A leucine beside an aspartate, on a helix of a bacterial (2Fe-2S) ferredoxin domain-containing protein, gave this target's site its character: nonpolar surface bordered by negative charge. A 94-residue minibinder was edited against it. All structures and binding outcomes described here were computed, not measured.

Target sequence: MGAKDLTQVERHIFLCNGTACNEKGAEGVVVLLRQMVKEIGMDTRIHTTRTRCNGRCDDGPIVIIQPDGVWYGAVTPSVAQEIVLDHLSDNLVVDSHILYRWGASIITSQVKPRP

Starting binder sequence: DPHYELAEIQLELLEENLASPETSDRQKRKLSKFNVLTFARKIKEKDKTLNKDITREMLETIRDFFRKNGKKFNSPADKATLALAEELLVKIDQ

That leucine was target Leu85. From the binder's second helix, Phe34 lay against it, Lys30 hydrogen-bonded to its backbone, and Arg26, Lys30 and Arg41 formed salt bridges with the target's acidic residues. From the binder's first helix, Leu6, Gln10 and Leu13 covered the surface around target Leu32 and Pro77. This design was the first running best.

The first candidate changed Phe34 to Val, which was predicted to hurt binding badly. The phenyl ring had rested on target Met36, Glu39, Ile40 and Leu85, whereas with valine the binder could not be placed reliably. A short, branched side chain probably could not span this largely nonpolar patch.

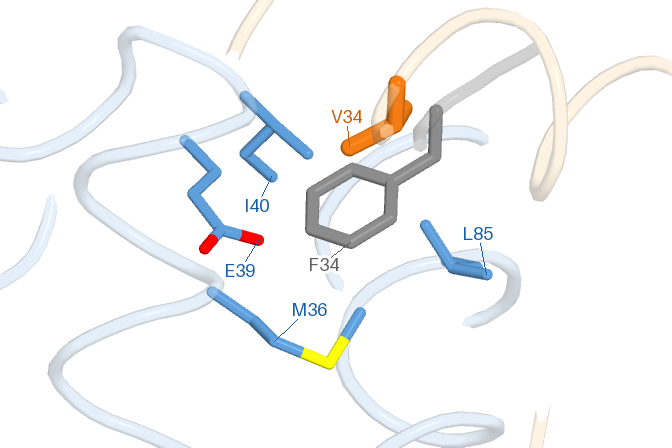
Phe34 to Val, with the old side chain in gray, the new one in orange, and target Met36, Glu39, Ile40 and Leu85 in blue. Throughout, dashed lines are the polar contacts of just the one model drawn; some don't hold up in repeat predictions, and the text doesn't count them.

With Leu6 to Phe and Lys30 to Phe, the binder was expected to bind far less tightly. Leu6 had touched target Leu32 and Gln35, and Lys30 had paired with target Asp86 and Asp90. No dependable complex emerged. A phenyl ring offers neither charge nor a hydrogen bond donor, although extra bulk at position 6 may also have mattered.

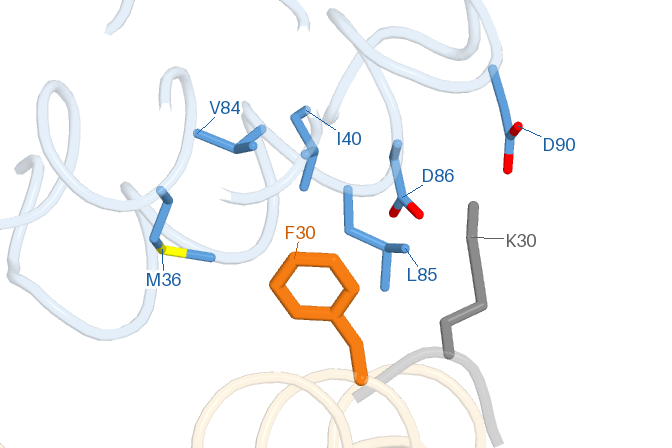
Lys30 to Phe, near target Leu85, Asp86 and Asp90.

When it came to Lys30 to Val alone, predicted binding got worse. The binder's position became uncertain, so no new contacts could be assigned. Valine can reproduce neither lysine's salt bridges nor its hydrogen bond to the backbone of target Leu85, a likely reason for the decline.

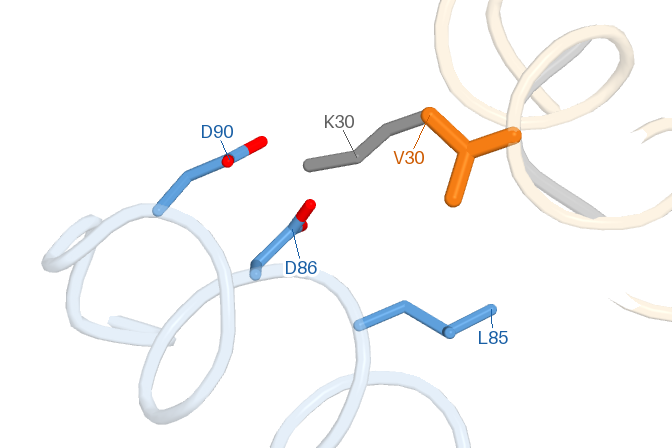
Lys30 to Val, laid onto the earlier design's pose beside target Leu85, Asp86 and Asp90.

The computed verdict on Gln27 to Met was greatly improved binding. Glutamine, on the second helix, had only grazed target Glu82 and Asp86. Methionine settled against target Glu82, and binder Lys30 gained packing against target Leu85. Even glutamate has nonpolar carbons beneath its charge, and a flexible hydrophobic side chain plausibly covered them better. This candidate became the running best.

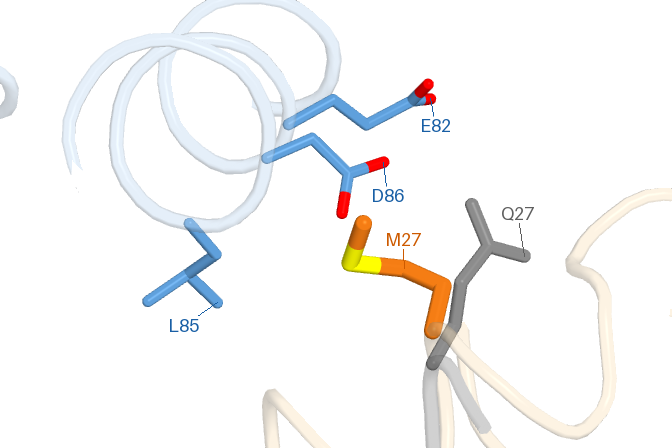
Gln27 to Met, with target Glu82, Leu85 and Asp86.

What Leu13 to Ile and Leu31 to Gln produced was weaker predicted binding. On the first helix, isoleucine kept contact with target Pro77 and Ser78 but lost Gln81. On the second, the new glutamine hydrogen-bonded to target Gln81 but gave up leucine's contact with target Leu85. The added bond apparently did not repay the lost packing, though neither edit could be blamed separately.

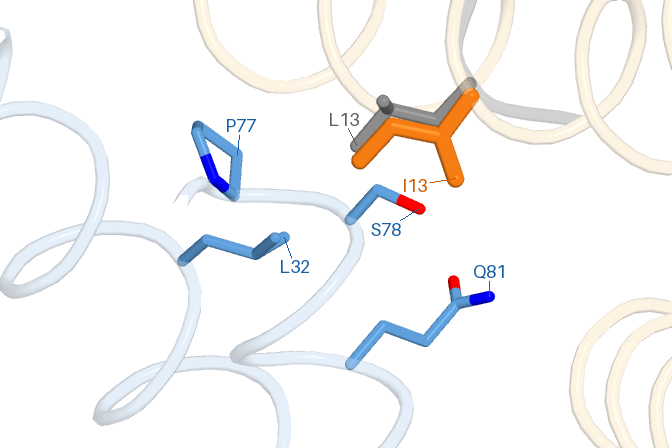
Leu13 to Ile, with target Leu32, Pro77, Ser78 and Gln81.

Next came Lys30 to Leu with Phe34 to Arg, a pair predicted to hurt binding severely. No convincing arrangement of the complex remained. Together the edits reversed the local chemistry, removing a charge that had faced target Asp86 and Asp90 and introducing one where a ring had met target Met36, Ile40 and Leu85. Either mismatch could have contributed.

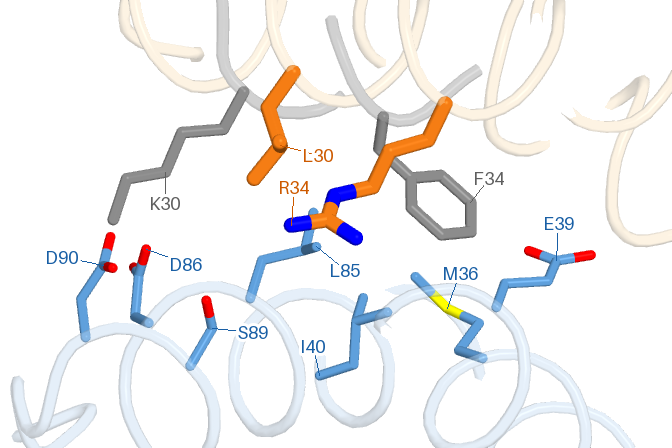
Phe34 to Arg and Lys30 to Leu, with target Met36, Glu39, Ile40, Leu85, Asp86 and Asp90.

With Lys30 to Arg, the binder was expected to bind less tightly. Arginine still lay against target Leu85 and paired with Asp90, and it added a hydrogen bond to target Ser89. However, the salt bridge to target Asp86 and the bond to the Leu85 backbone disappeared, as did a contact between binder Leu6 and target Val31. Positive charge alone therefore seemed insufficient; lysine's compact amino group probably fitted these oxygens better.

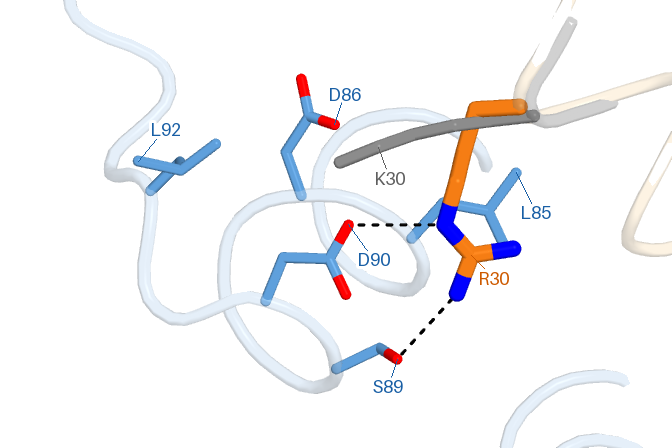
Lys30 to Arg, with target Leu85, Asp86, Ser89 and Asp90.

As for Met27 to Phe, modelled binding stayed about where it was. The ring reached target Gln81 and Leu85 as well as Glu82, but binder Leu31 lost its contact with target Gln81. One side chain's gain may have cancelled its neighbour's loss. The running best kept methionine.

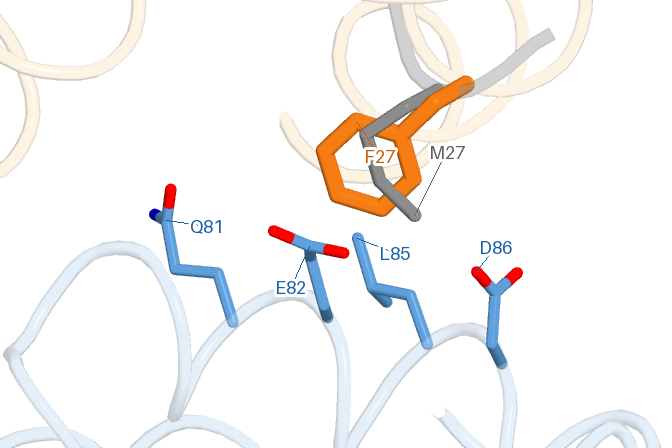
Met27 to Phe, with target Gln81, Glu82, Leu85 and Asp86.

The verdict on Gln10 to Phe with Leu13 to Val was sharply reduced predicted binding. Phenylalanine touched target Met36 in addition to Leu32, and valine retained leucine's partners. Yet the binder shifted, separating its Leu6 from target Val31 and Leu32 and breaking the salt bridge between its Lys42 and target Glu39. Enlarging one side chain while shrinking another may have changed how the first helix sat.

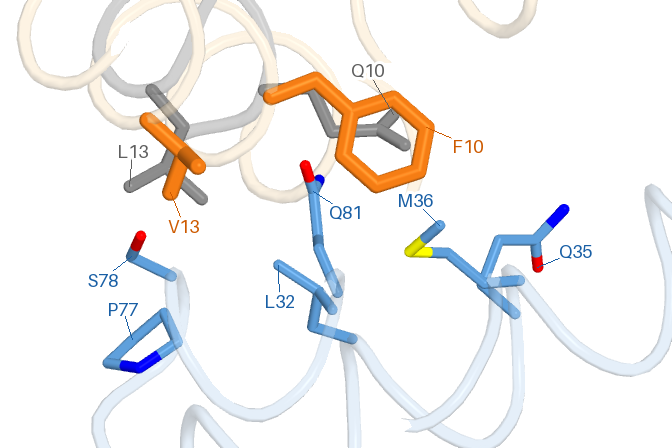
Leu13 to Val and Gln10 to Phe, with target Leu32, Met36, Pro77, Ser78 and Gln81.

What Asn17 to Tyr produced was much weaker computed binding. Asparagine, on the first helix, had scarcely reached target Ser78 and Gln81. Tyrosine pressed against target Ser78 and Glu82, hydrogen-bonding to the former's backbone and to the latter, while binder Lys30 lost its packing against target Leu85. These contacts did not readily explain so large a decline.

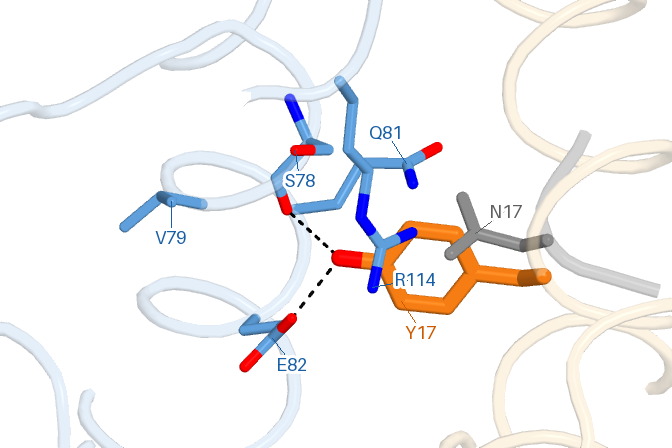
Asn17 to Tyr, with target Ser78, Gln81 and Glu82.

Another candidate combined Leu6 to Asn with Gln10 to Leu, and was predicted to hurt binding greatly. Leu6 had covered target Val31, Leu32 and Gln35, with Gln10 also touching target Leu32; afterwards, the binder had no trustworthy placement. A polar amide at position 6 would suit that surface poorly, but its effect could not be separated from the other edit's.

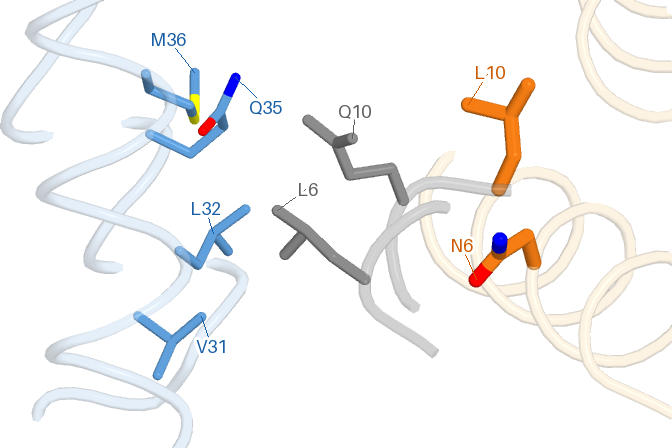
Leu6 to Asn and Gln10 to Leu, laid onto the earlier design's pose beside target Val31, Leu32, Gln35 and Met36.

With Leu13 to Glu, the binder was expected to bind much less tightly. Glutamate stayed against target Pro77 and Ser78 and hydrogen-bonded to the serine's backbone, but it no longer touched target Gln81. Drawing a carboxylate partly out of water, without a positive partner, probably cost more than that bond returned.

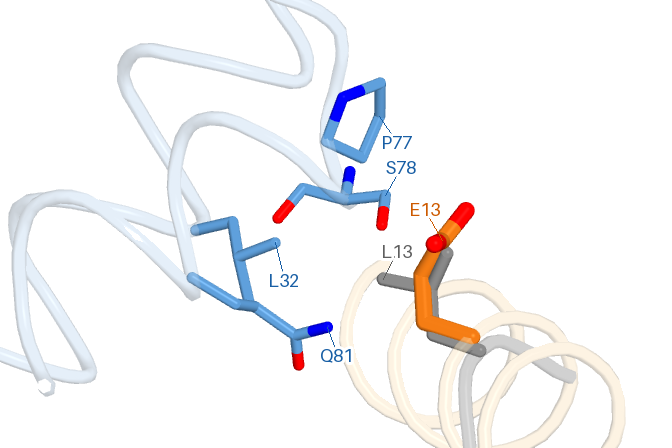
Leu13 to Glu, with target Leu32, Pro77, Ser78 and Gln81.

When it came to Arg26 to Leu with Lys30 to Ile, predicted binding got far worse. Both original residues had paired with target Asp86, and lysine also with target Asp90. Their nonpolar replacements left the binding mode unresolved, presumably because the aspartates lost their partners. The separate worth of Arg26 remained unknown.

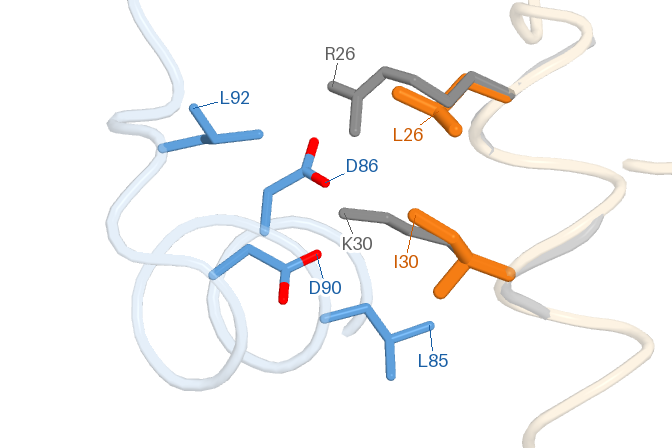
Lys30 to Ile and Arg26 to Leu, laid onto the earlier design's pose beside target Leu85, Asp86 and Asp90.

The computed verdict on Gln10 to Met with Ser32 to Ala was improved binding. Methionine lay against target Leu32, as glutamine had, while binder position 32, on the second helix, made no lasting target contact before or after. Methionine may have offered a better nonpolar match, and alanine may have steadied the helix, but neither could be credited alone. Both edits joined Met27 in the running best.

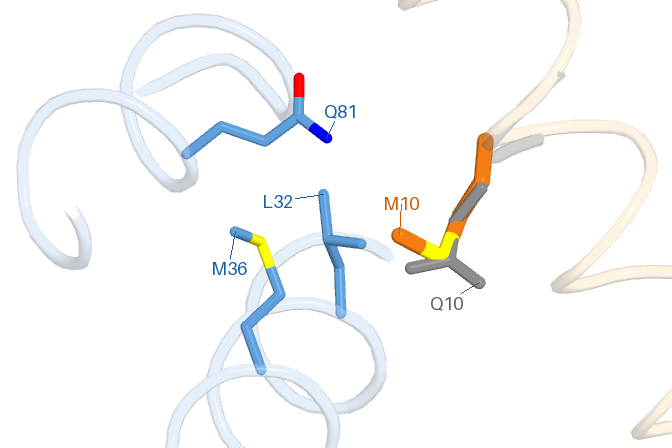
Gln10 to Met, with target Leu32, Met36 and Gln81.

What Leu6 to Met and Lys42 to Arg produced was essentially unaltered predicted binding. Methionine kept target Val31 and Leu32 but lost Gln35. On the second helix, arginine only brushed target Glu39, where lysine had made a salt bridge. That bridge thus seemed dispensable, unless the edits offset each other. Neither was carried forward.

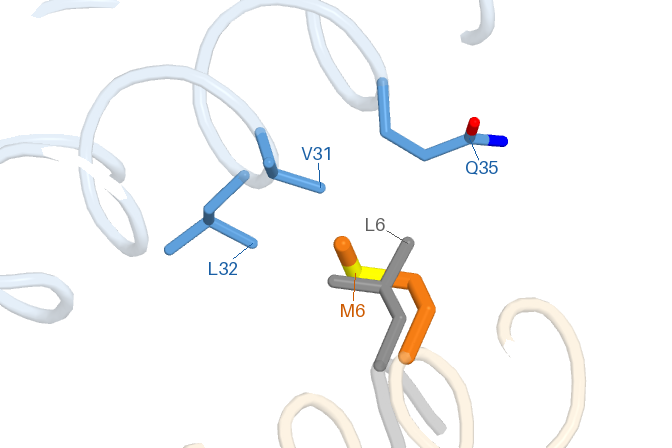
Leu6 to Met, with target Val31, Leu32 and Gln35.

Then came Phe66 to Tyr, which was predicted to leave binding much the same. This position, on the third helix, had no persistent contact with the target with either ring, so the added hydroxyl probably had nothing to offer the interface. Phenylalanine was retained.

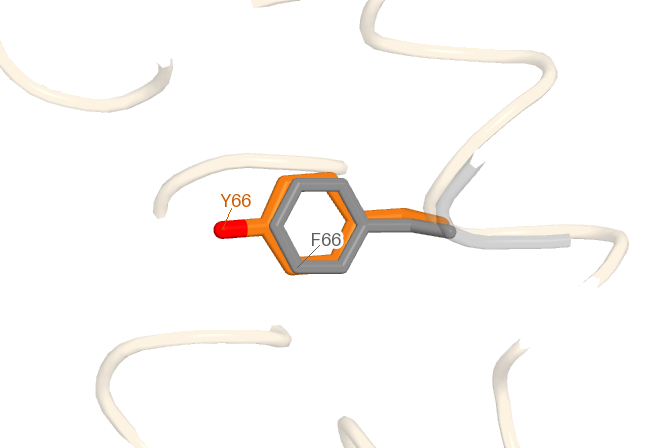
Phe66 to Tyr, with no target residue near enough to be drawn.

With Leu13 to Phe, the binder was expected to bind far less tightly. Leucine had fitted against target Pro77, Ser78 and Gln81, but phenylalanine yielded no reliable complex. Since both are hydrophobic, the result suggested a limit on size or shape at this position.

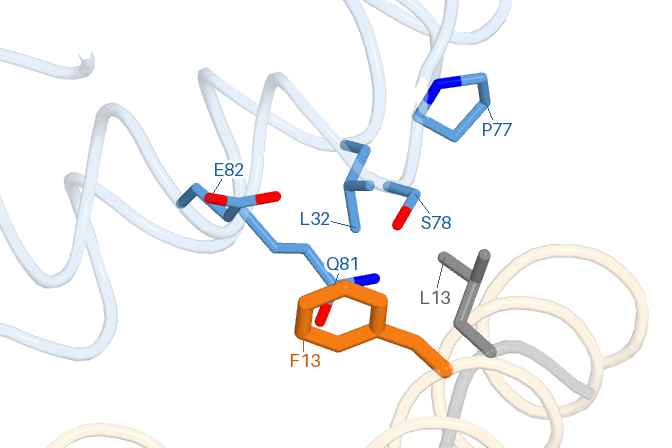
Leu13 to Phe, with target Leu32, Pro77, Ser78 and Gln81.

As for Ile9 to Thr with Phe39 to Leu, modelled binding stayed roughly where it was. These binder positions, on the first and second helices respectively, did not consistently touch the target in either form, which may explain their tolerance. The edits were not kept.

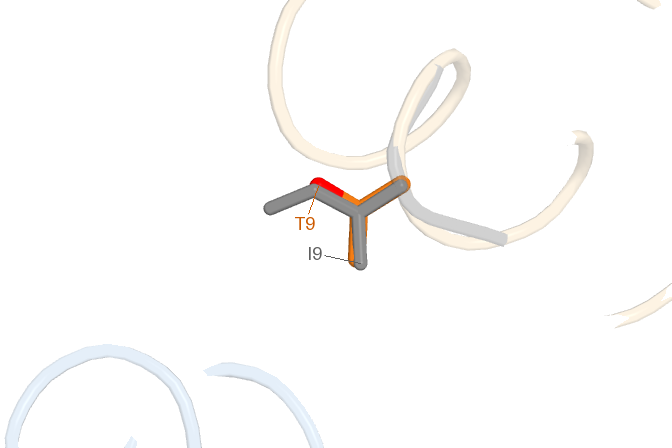
Ile9 to Thr, with no target residue near enough to be drawn.

The best design overall carried Gln10 to Met, Gln27 to Met and Ser32 to Ala. It was predicted to bind far better than the starting design, and its interface was modelled with confidence.

Final binder sequence: DPHYELAEIMLELLEENLASPETSDRMKRKLAKFNVLTFARKIKEKDKTLNKDITREMLETIRDFFRKNGKKFNSPADKATLALAEELLVKIDQ

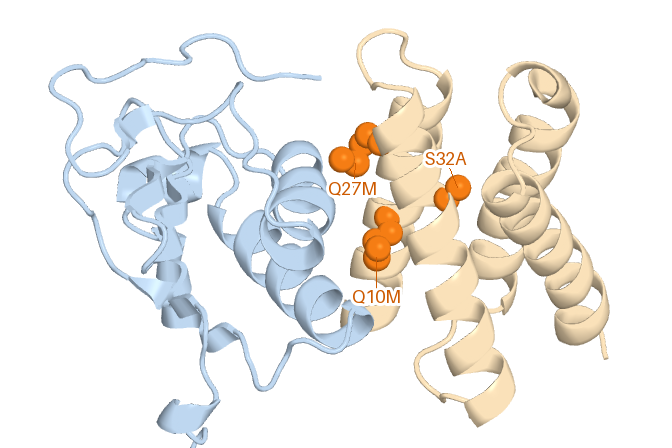
The whole final complex, with the target in pale blue, the binder in pale orange, and the side chains that differ from the start as orange spheres.

On the binder's second helix, the predictions favored phenylalanine at position 34, spanning target Met36, Ile40 and Leu85, and specifically lysine at position 30, joining target Asp86, Asp90 and the Leu85 backbone. Position 27 did best with a sizeable nonpolar side chain against target Glu82, methionine and phenylalanine serving about equally. Around these, binder Leu31 covered target Gln81 and Leu85, binder Arg26 paired with target Asp86, and binder Arg41 and Lys42 paired with target Glu39, although none of those binder residues was tested alone.

On the first helix, the predictions favored leucine at position 13, against target Pro77, Ser78 and Gln81. The best candidates also presented leucine or methionine at position 6 and methionine at position 10 to target Leu32, the latter introduced together with binder Ala32. The changes to avoid were shrinking Phe34, replacing Lys30 even with arginine, putting a negative charge or an aromatic ring at position 13, and enlarging Asn17 to tyrosine. New contacts that came at the expense of existing ones brought no predicted gain in binding.